Scientist: The target is an ACT domain-containing protein from Oligoflexus, and the binder is an antibody Fv. Residues are numbered sequentially along each chain; H: and L: mark the binder's heavy and light chains, and residues without a prefix belong to the target.
Target sequence: MLYHAEILARDEEGVMERILRVFRHRGYSTRTLRATCDQEQNLIHIEIEGDSERPLSQLSLQIEKLCEVIEVTVGSLPAVLPKFESRGLNQVMRRPVYASSSRG
Starting binder, the first running best: VH: EVQLVQSGAEVKKPGASVKVSCKASGFTFKNPLAHWVRQRPGQGLEWIGWIITRDGNAMFDPKFQGKARITVDASISTAYLELSRLRSDDTAVYYCSRGYLKYWGQGTLVTVSS VL: AVVMTQTPLSLPVTLGQPASISCKSSQSLFYGSFSRSLNWFQQRPGQSPKRLIYLLSNRDSGVPDRFSGSGSGTDFTLKISRVEAEDLGVYYCWQRYPFPGTFGQGTKLEIK

Structure prediction before any mutation:
Amino acid sequence: MLYHAEILARDEEGVMERILRVFRHRGYSTRTLRATCDQEQNLIHIEIEGDSERPLSQLSLQIEKLCEVIEVTVGSLPAVLPKFESRGLNQVMRRPVYASSSRG
Amino acid sequence: EVQLVQSGAEVKKPGASVKVSCKASGFTFKNPLAHWVRQRPGQGLEWIGWIITRDGNAMFDPKFQGKARITVDASISTAYLELSRLRSDDTAVYYCSRGYLKYWGQGTLVTVSS
Amino acid sequence: AVVMTQTPLSLPVTLGQPASISCKSSQSLFYGSFSRSLNWFQQRPGQSPKRLIYLLSNRDSGVPDRFSGSGSGTDFTLKISRVEAEDLGVYYCWQRYPFPGTFGQGTKLEIK
């Protein structure tokens, strides 16, 4: 099933690697990753999409164990291909990519 | 069962302060964020801020900085909202919320009148 | 801060008919092709808000499947496929990122 995870964490050294290690070790594939840092508040906001046959509740429980993680929310997605914005080509032609990929 | 129980209604005069409490129970996992939300009479919801309960760091919507203070006493699973220098337009119901705004307290009416 | 604009502010409905509530953000809520931080809340008269939809399209447990959320970029929609009497009340969208989190003004769903 397709899933989406939203994670808020302290922007401590190595936190991204520790979070991604949980996904890898627990069998949650990662197709798309976006991370946004807030340097003023020392926080990082992480959004992950991927596939897994494993329970999403187990993912959230494992991520919550990390000391840097403040909050995690995990939800399923319908079987719908993601659409992303192609601003550079929107005026001449659109070049949408309907399948997402991991961003590391 | 998760419950958020807030302190009772308050009546204050302009210039006073108020401290509203929100006690959490029934969580089976750590829930490290506590939110506060305001609803003035006949108006919509306004997010005030949150506190990270593990270390007591609070963050606010800029329009509440200097007006609101959020604290937590983890030993009794209770978060607090303190409002200072109250004005009549601070009259509102104040809600606490946890679990990514899934769980809400019953609200606390704070009335500011002379 | 991101401004969330709901339309309509008042939505008269006939029971059994569909309803649709729009929420527009003043800037994109997600980097990339769609937003996932958008949430919908219901507030019945005299009650605390209740979360209906989180992460754009996920229903909370106990929320009927007649409620659905969708949208991308700046444009978001809450749909009720068949309005029931228990659905009357005020609906709010809320975004969490970018900071600070902000609510829309609310849409009152009421009998025509």
């Amino acid at each position: 099933m397709l899933y989406h995870a939203e994670i808020l964490a302290r922007d401590e050294e190595g936190v991204m690697e520790r979070i991604l290690r949980v996904f890898r070790h627990r069998g949650y594939s990662t197709r798309t990753l976006r991370a946004t840092c807030d340097q003023e508040q020392n926080l990082i906001h992480i959004e992950i999409e991927g596939d897994s046959e494993r329970p999403l509740s187990q993912l959230s429980l494992q991520i919550e164990k990390l000391c840097e993680v403040i909050e995690v929310t995990v939800g399923s997605l319908p079987a719908v291909l993601p659409k992303f914005e192609s601003r550079g080509l929107n005026q001449v032609m659109r070049r949408p990519v309907y399948a997402s990929s991991s961003r590391g | 069962e998760v419950q958020l129980v807030q302190s009772g209604a308050e009546v204050k005069k302009p210039g006073a302060s108020v401290k509203v409490s929100c006690k959490a129970s029934g969580f089976t996992f750590k829930n490290p964020l506590a939110h506060w939300v305001r609803q003035r009479p006949g108006q919509g919801l306004e997010w005030i801020g949150w506190i990270i309960t593990r270390d007591g760091n609070a963050m606010f919507d800029p329009k509440f900085q200097g007006k609101a203070r959020i604290t937590v006493d983890a030993s009794i699973s209770t978060a607090y909202l303190e409002l200072s220098r109250l004005r009549s337009d601070d009259t509102a119901v104040y809600y606490c919320s946890r679990g990514y705004l899934k769980y809400w307290g019953q609200g606390t009416l704070v009335t500011v009148s002379s | 801060a991101v401004v969330m604009t709901q339309t309509p502010l008042s939505l008269p409905v006939t029971l059994g008919q569909p309803a649709s509530i729009s929420c527009k953000s003043s800037q994109s809520l997600f980097y990339g092709s769609f937003s996932r931080s958008l949430n919908w809340f219901q507030q019945r008269p005299g009650q605390s808000p209740k979360r209906l939809i989180y992460l754009l399209s996920n229903r909370d447990s106990g929320v009927p499947d007649r409620f659905s959320g969708s949208g991308s970029g700046t444009d978001f929609t809450l749909k009720i496929s068949r309005v029931e009497a228990e659905d009357l009340g005020v609906y709010y969208c809320w975004q969490r990122y970018p900071f600070p989190g902000t609510f829309g003004q609310g849409t009152k769903l009421e009998i025509k």
Everything we discuss, structures and outcomes alike, is computed; no assay stands behind any of it.

My supervisor wants this checked: is the mutant with L:S33N, L:R36T and L:Y97S predicted to be a better binder than the running best?

Colleague: No, the two are predicted to be on par, so the starting design stays the running best. L:R36, in CDR-L1, packs on H4 and forms a salt bridge with E49. T36 gives up that bridge but hydrogen-bonds to H4 and packs on H4 and L77. In CDR-L3, L:Y97 packs on L8 and H45, while S97 only hydrogen-bonds to H45. L:N33 adds little. The pose also shifts, and L:L55 loses its packing on E6. My inference is that the new polar contacts roughly offset the lost charge pairing and aromatic surface.

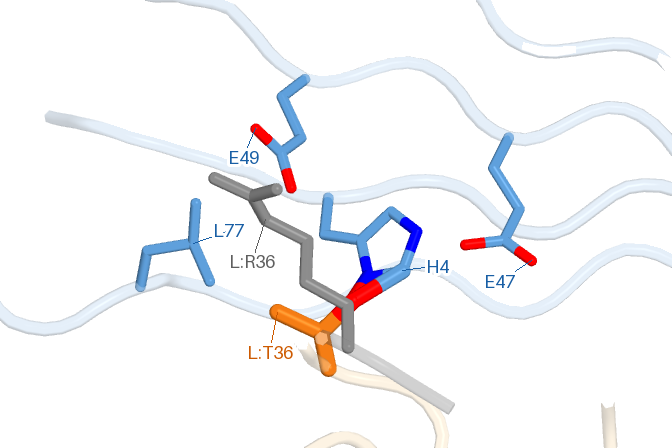
Close-up of L:R36T, with the old side chain in gray, the new one in orange and the target's H4, E47, E49 and L77 in blue. Dashes in these pictures mark polar contacts in a single prediction; only those that persist from model to model count as bonds in the text.

Scientist: Help me understand the combined effect of H:L33F, L:F30Y and L:S33E on how well the binder recognises the target.

Colleague: Recognition is predicted to suffer badly, and the running best is unchanged. H:L33, in CDR-H1, packs on I70 and E71, and L:F30, in CDR-L1, packs on R34 and E47. L:S33 has no steady contact to lose. The mutant's predicted complex is too uncertain to show what replaces these contacts, so they don't explain the size of the drop or which substitution causes it.

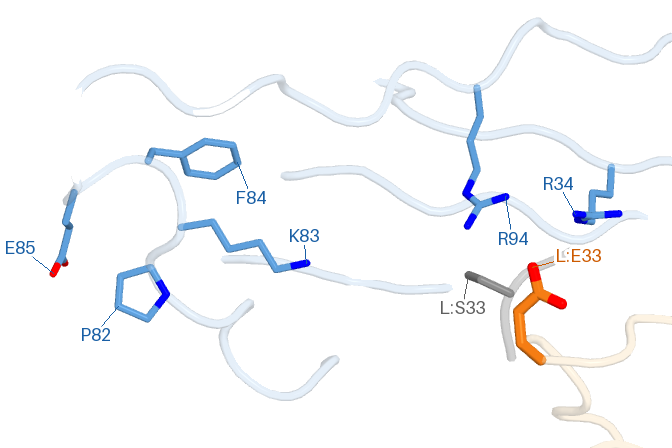
Close-up of L:S33E, with the target's R34, P82, K83, F84, E85 and R94.

Scientist: Give me a call on L:R36Q with L:Y97N: keep, cut, or indifferent?

Colleague: Indifferent; predicted binding is flat, and the starting design remains the running best. Q36 loses the salt bridge with E49 and has only a glancing contact with H4. N97 keeps packing on H45, gives up L8 and gains a hydrogen bond to E47. The pose shifts again, and L:L55 again loses E6. The polar contact from N97 may compensate for some of what goes, though that is an inference.

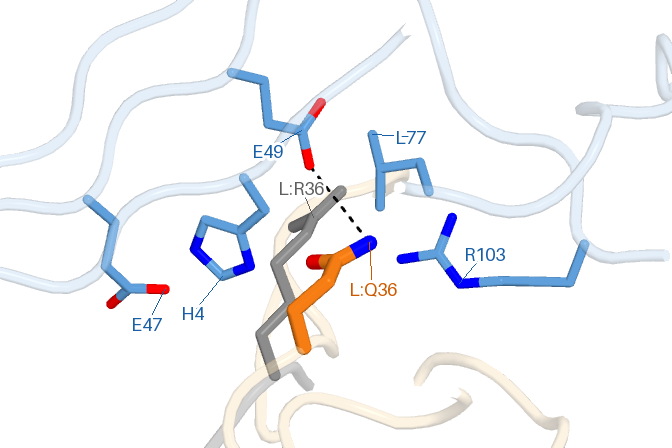
Close-up of L:R36Q, with the target's H4, E47, E49, L77 and R103.

Scientist: With H:A58T, L:S33G, L:R36T and L:Y97G together, would the binder hold onto the target more firmly?

Colleague: No, less firmly, by prediction, so nothing is carried forward. Neither H:A58, in CDR-H2, nor L:S33 has a steady contact beforehand. The contacts at stake are L:R36 with H4 and E49, and L:Y97 with L8 and H45. The mutant's pose can't be trusted in detail. Glycine at L:97 has no side chain to reach H45, unlike the serine and asparagine already seen there, which may contribute. The four substitutions aren't separated, though.

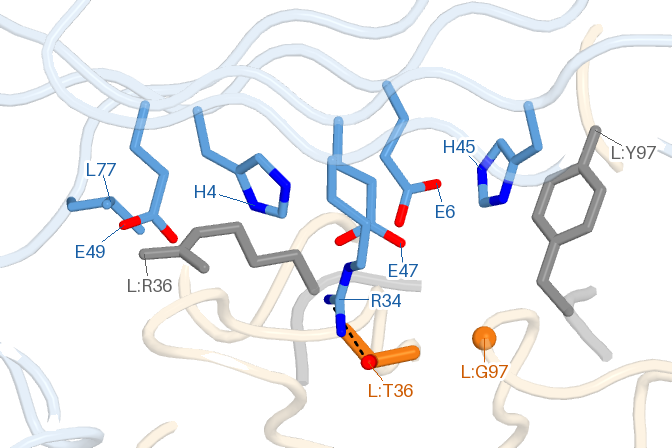
Close-up of L:R36T and L:Y97G, with the target's H4, E6, R34, H45, E47, E49 and L77.

Scientist: I'm deciding whether to order the H:I52V, L:R36T variant. Is it predicted to bind better or worse than the running best?

Colleague: Worse; predicted binding drops, and the starting design is still the running best. H:I52, in CDR-H2, packs on I70, a greasy residue on a target strand. Valine is also greasy but smaller, so it may fill that contact less well. L:R36T removes the charge that pairs with E49. The modelled complex is too unsure to show the new contacts, and the two effects can't be told apart.

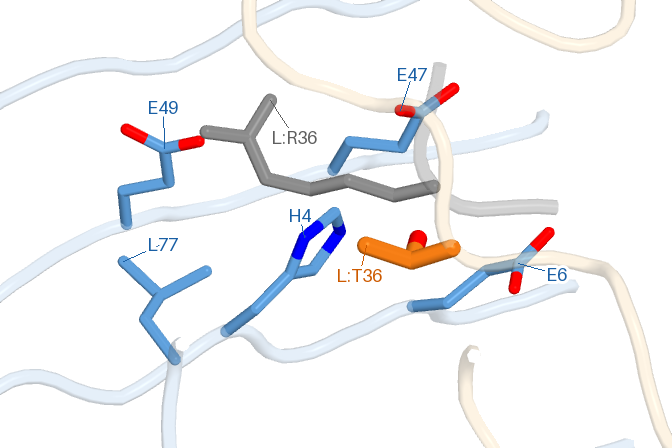
Close-up of L:R36T, with the target's H4, E6, E47, E49 and L77.

Scientist: Another one for my supervisor: is the mutant with H:I52P, H:Y100L and L:Y31Q predicted to beat the running best?

Colleague: Yes, by a wide margin, and it becomes the new running best. P52 still packs on I70. In CDR-H3, L100 keeps the backbone hydrogen bond to E71 and the packing on T73, but loses tyrosine's hydrogen bond to E6. Q31 drops its contacts with R34 and T36. The pose shifts, costing the salt bridges H:D55–R10 and L:R36–E49. In return, H:W50 packs on I70 and E71, and H:H35 hydrogen-bonds to E71. The added tryptophan surface may help, but no single substitution can take the credit.

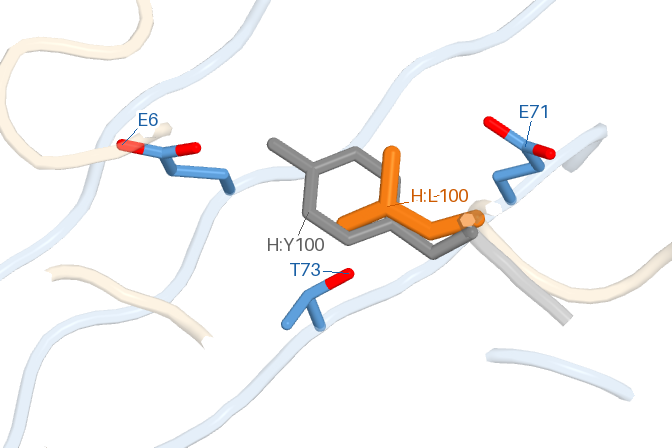
Close-up of H:Y100L, with the target's E6, E71 and T73.

Scientist: Starting from that design, what do H:L33I, H:G99A and L:F34S do to recognition?

Colleague: Recognition is predicted to suffer severely, so the running best stands. L:F34, in CDR-L1, packs on E6, I7, L8 and H45, and its backbone hydrogen-bonds to E47. H:L33 packs on I70, while H:G99 only grazes E71. No reliable pose emerges for the mutant. Serine is small and polar where phenylalanine offers a broad greasy surface, a likely part of the loss, but the substitutions come as a set.

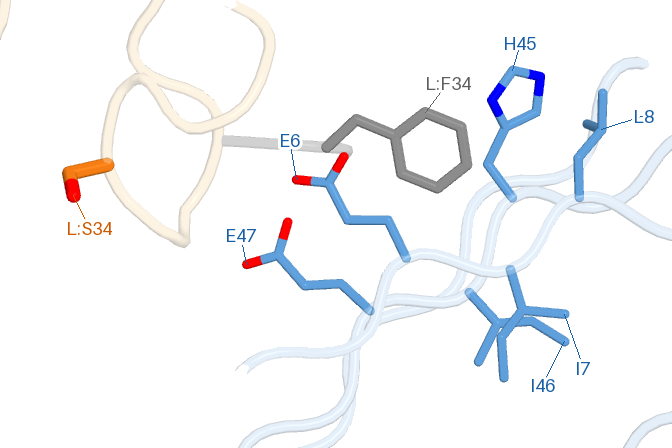
Close-up of L:F34S, the variant laid onto the earlier design's pose, with the target's E6, I7, L8, H45, I46 and E47.

Scientist: Keep, cut, or indifferent on H:N57K, H:L100N and L:F34V?

Colleague: Cut; binding is predicted to worsen, and the running best doesn't change. V34 has no steady target contact, so everything F34 touches is lost. N100 keeps its backbone hydrogen bond to E71 but no longer packs on T73. K57, in CDR-H2, brushes Q41 just as asparagine does. The pose shifts, and H:W50 and H:P52 come off I70. The smaller valine and the more polar asparagine probably both cost greasy contact.

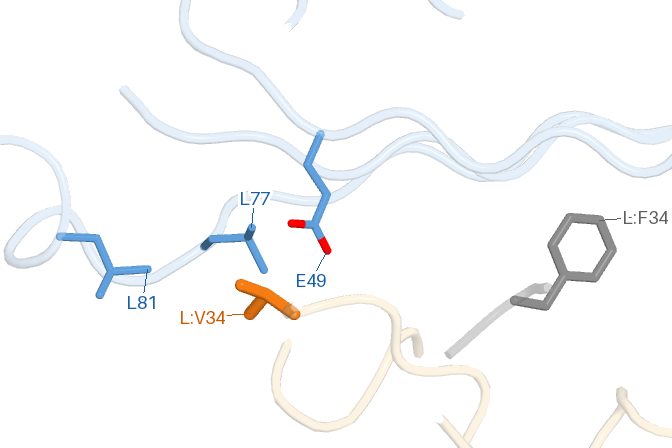
Close-up of L:F34V, the old binder laid onto the new pose, with the target's E49, L77 and L81.

Scientist: And with L:F34V and L:R36H, does the binder hold on more firmly?

Colleague: No, far less firmly, by prediction, and the running best is kept. Before the change, F34 packs on the E6-to-L8 stretch and H45, while R36 packs on H4 and L77 and makes a backbone hydrogen bond to E6. The mutant's contacts can't be read with confidence. Loss of the aromatic ring at L:34 is a plausible cause, but histidine at L:36 arrives with it.

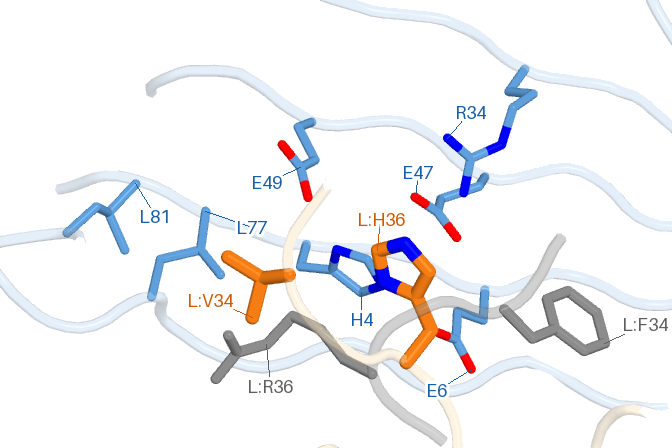
Close-up of L:F34V and L:R36H, the variant laid onto the earlier design's pose, with the target's H4, E6, R34, E47, E49, L77 and L81.

Scientist: Should I expect the variant with H:F29L, H:N31T, H:L100R and L:S57N to bind better or worse?

Colleague: Much worse, by prediction, so the running best stays put. In CDR-H1, H:F29 packs on E64, in a target helix, and the side chain of H:N31 hydrogen-bonds to the backbone of V69. H:L100 contacts E71 and T73, while L:S57, in CDR-L2, merely grazes P78. An arginine near E71 might look attractive on charge alone, yet the modelled complex is unreliable and the contacts don't explain the result.

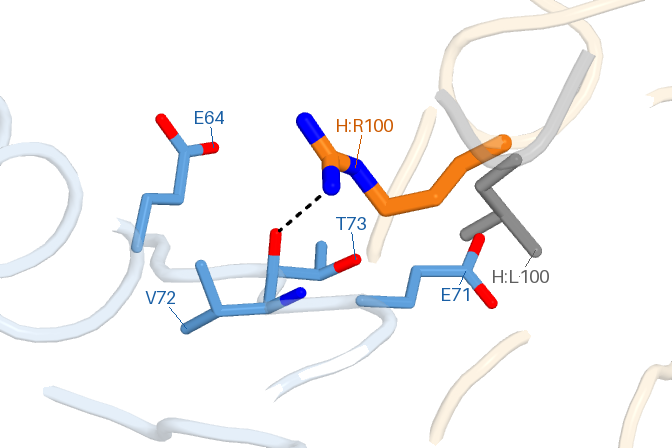
Close-up of H:L100R, with the target's E64, E71, V72 and T73.

Scientist: My supervisor asks about H:P32K with H:L100Y: a better binder than the running best?

Colleague: Yes, it's predicted to be better, and it becomes the running best. P32, in CDR-H1, has no steady contact, whereas K32 packs on E64. Y100 keeps the backbone hydrogen bond to E71 and packs on E71 as well as T73. H:W50 loses I70 and E71, and H:H35 loses its hydrogen bond to E71. L:S33 gains a backbone hydrogen bond to R34. Lysine's positive charge suits acidic E64, a reasonable inference, though the two substitutions aren't tested apart.

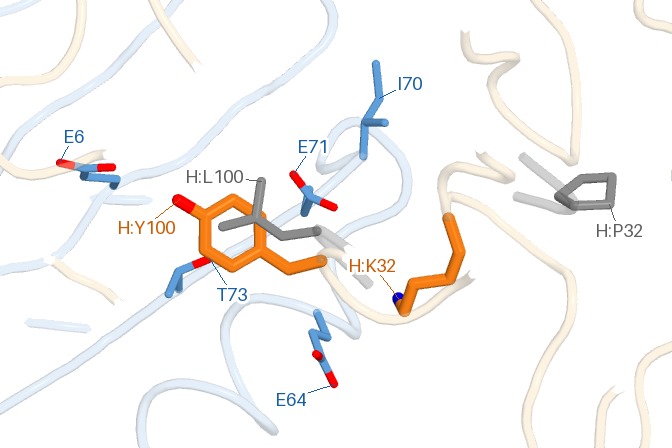
Close-up of H:L100Y and H:P32K, with the target's E6, E64, I70, E71 and T73.

Scientist: How do H:Y100D, L:S33L and L:N58G affect recognition of the target?

Colleague: Recognition is predicted to suffer, and the running best is retained. D100 keeps the backbone hydrogen bond, but puts a negative charge close to E71 and loses the tyrosine's packing; that repulsion is a likely contributor. L33 still packs on H45 but loses serine's hydrogen bond to it. In CDR-L2, G58 loses every contact N58 makes with G75 and S76. New backbone hydrogen bonds from L:G32 and L:S35 don't rescue the prediction.

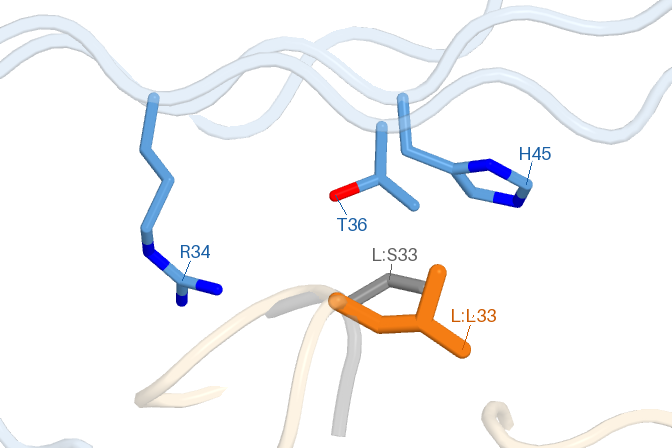
Close-up of L:S33L, with the target's R34, T36 and H45.

Scientist: Your call on H:R54D, L:G32R, L:S35N and L:Y54P?

Colleague: Cut; predicted binding worsens greatly, and the running best holds. H:R54 barely meets R10 and C67. L:G32 makes a backbone hydrogen bond to R34, L:S35 hydrogen-bonds to E47 through both backbone and side chain, and L:Y54, a framework residue, packs on T73. None of the replacements can be placed confidently. Arginine at L:32 could bring like charge near R34, but that is only one candidate among four.

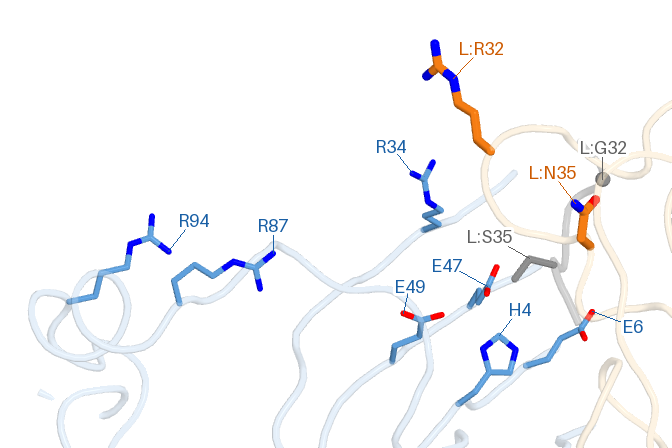
Close-up of L:S35N and L:G32R, with the target's H4, E6, R34, E47, E49, R87 and R94.

Scientist: Would H:P52W and L:F34R make the binder hold on more firmly?

Colleague: No, far less firmly, by prediction, so neither is carried forward. W52 actually gains packing, on R10, E68, V69 and I70, and L:R36 regains its salt bridge with E49. But R34 of the binder's light chain now sits close to R34 of the target, and F34's packing on E6, I7, H45 and I46 is gone. Like charges in place of a greasy contact probably outweigh the gains, though the pair isn't separated.

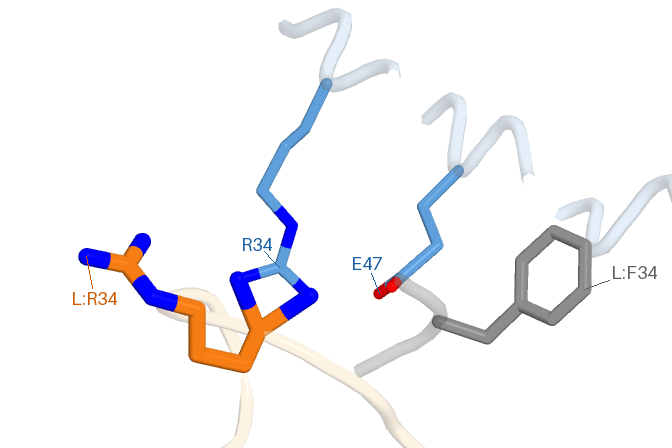
Close-up of L:F34R, the old binder laid onto the new pose, with the target's R34 and E47.

Scientist: If I order the variant with H:F29Y, H:T53I, L:R36W and L:S37Y, is it predicted to bind better or worse?

Colleague: Better; predicted binding improves, and this becomes the running best. In CDR-L1, Y37 packs on H4, E6 and E47 and hydrogen-bonds to H4 and E47, where S37 only hydrogen-bonds to E6. W36 trades contacts with H4, L77 and E6 for packing on P82. Y29 barely reaches E64 and K65, and I53 touches nothing steadily. The pose shifts: H:K32 leaves E64 for a backbone-to-backbone hydrogen bond with I70, and H:K30 packs on E64 instead. The larger aromatic surface in CDR-L1 may help, but the four substitutions arrive together.

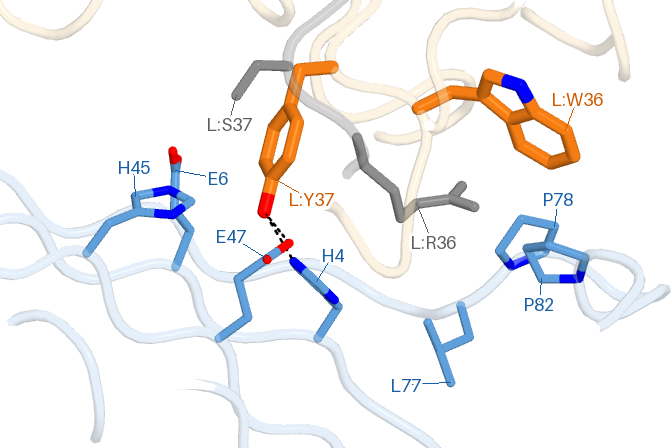
Close-up of L:S37Y and L:R36W, with the target's H4, E6, H45, E47, L77, P78 and P82.

Scientist: Is the mutant with L:F34I, L:S35K and L:L55I predicted to improve on that?

Colleague: No, it's predicted to be a far poorer binder, and the running best is unchanged. F34 now packs on T32, L33, R34, E47 and E49, with its backbone hydrogen-bonded to E47. S35 packs on H4, and L55, in CDR-L2, on H4, T73 and V74. The mutant's pose is too uncertain to compare. Isoleucine is greasy but lacks the aromatic ring, a possible factor that the other two substitutions obscure.

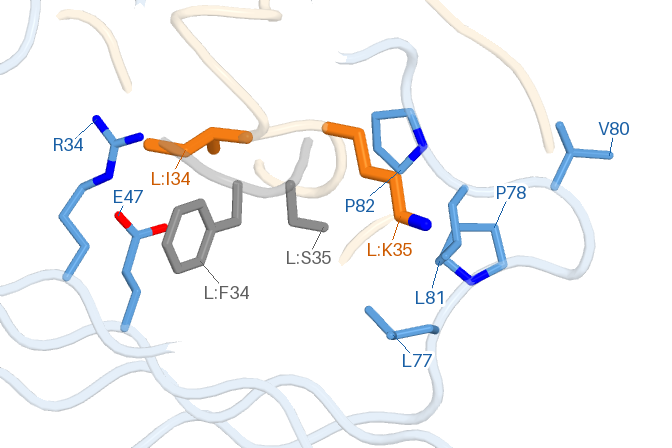
Close-up of L:F34I and L:S35K, the variant laid onto the earlier design's pose, with the target's R34, E47, L77, P78, V80, L81 and P82.

Scientist: So which design is the overall best?

Colleague: The one carrying H:F29Y, H:T53I, L:R36W and L:S37Y on top of the earlier gains. It is predicted to be far better than the start, with a confident modelled interface.
Final binder: VH: EVQLVQSGAEVKKPGASVKVSCKASGFTYKNKLAHWVRQRPGQGLEWIGWIPIRDGNAMFDPKFQGKARITVDASISTAYLELSRLRSDDTAVYYCSRGYLKYWGQGTLVTVSS VL: AVVMTQTPLSLPVTLGQPASISCKSSQSLFQGSFSWYLNWFQQRPGQSPKRLIYLLSNRDSGVPDRFSGSGSGTDFTLKISRVEAEDLGVYYCWQRYPFPGTFGQGTKLEIK

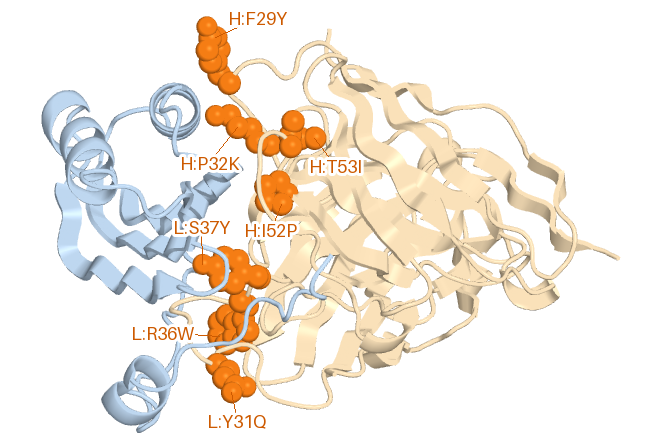
The whole final complex, with the target in pale blue, the binder in pale orange and the side chains that differ from the start as orange spheres.

Scientist: What does this target want from a binder?

Colleague: The predictions favor an aromatic anchor at L:34. Serine, valine, arginine and isoleucine there all come with losses, though always alongside other substitutions. Beside it, tyrosine at L:37 suits H4 and E47, and tryptophan at L:36 suits P82. L:36 also tolerates threonine or glutamine in some combinations.

On the heavy chain, they favor leucine at H:33 against I70 and E71; phenylalanine and isoleucine both appear in much poorer mutants. Tyrosine is the best-supported choice at H:100, leucine is workable, and aspartate, asparagine and arginine are best avoided. Lysines at H:30 and H:32 suit the stretch from E64 to I70, and H:D55 pairs with R10.

At the edges, keep L:N58 for G75 and S76, L:L55 for H4, T73 and V74, and L:R96 for E6. L:97 accepts small polar residues, but glycine there accompanies a loss. Overall, avoid shrinking the greasy contacts, placing acids beside E71, or placing positive charge beside the target's R34. Most of these substitutions are tested in groups, so treat each rule as a lead rather than a proven cause.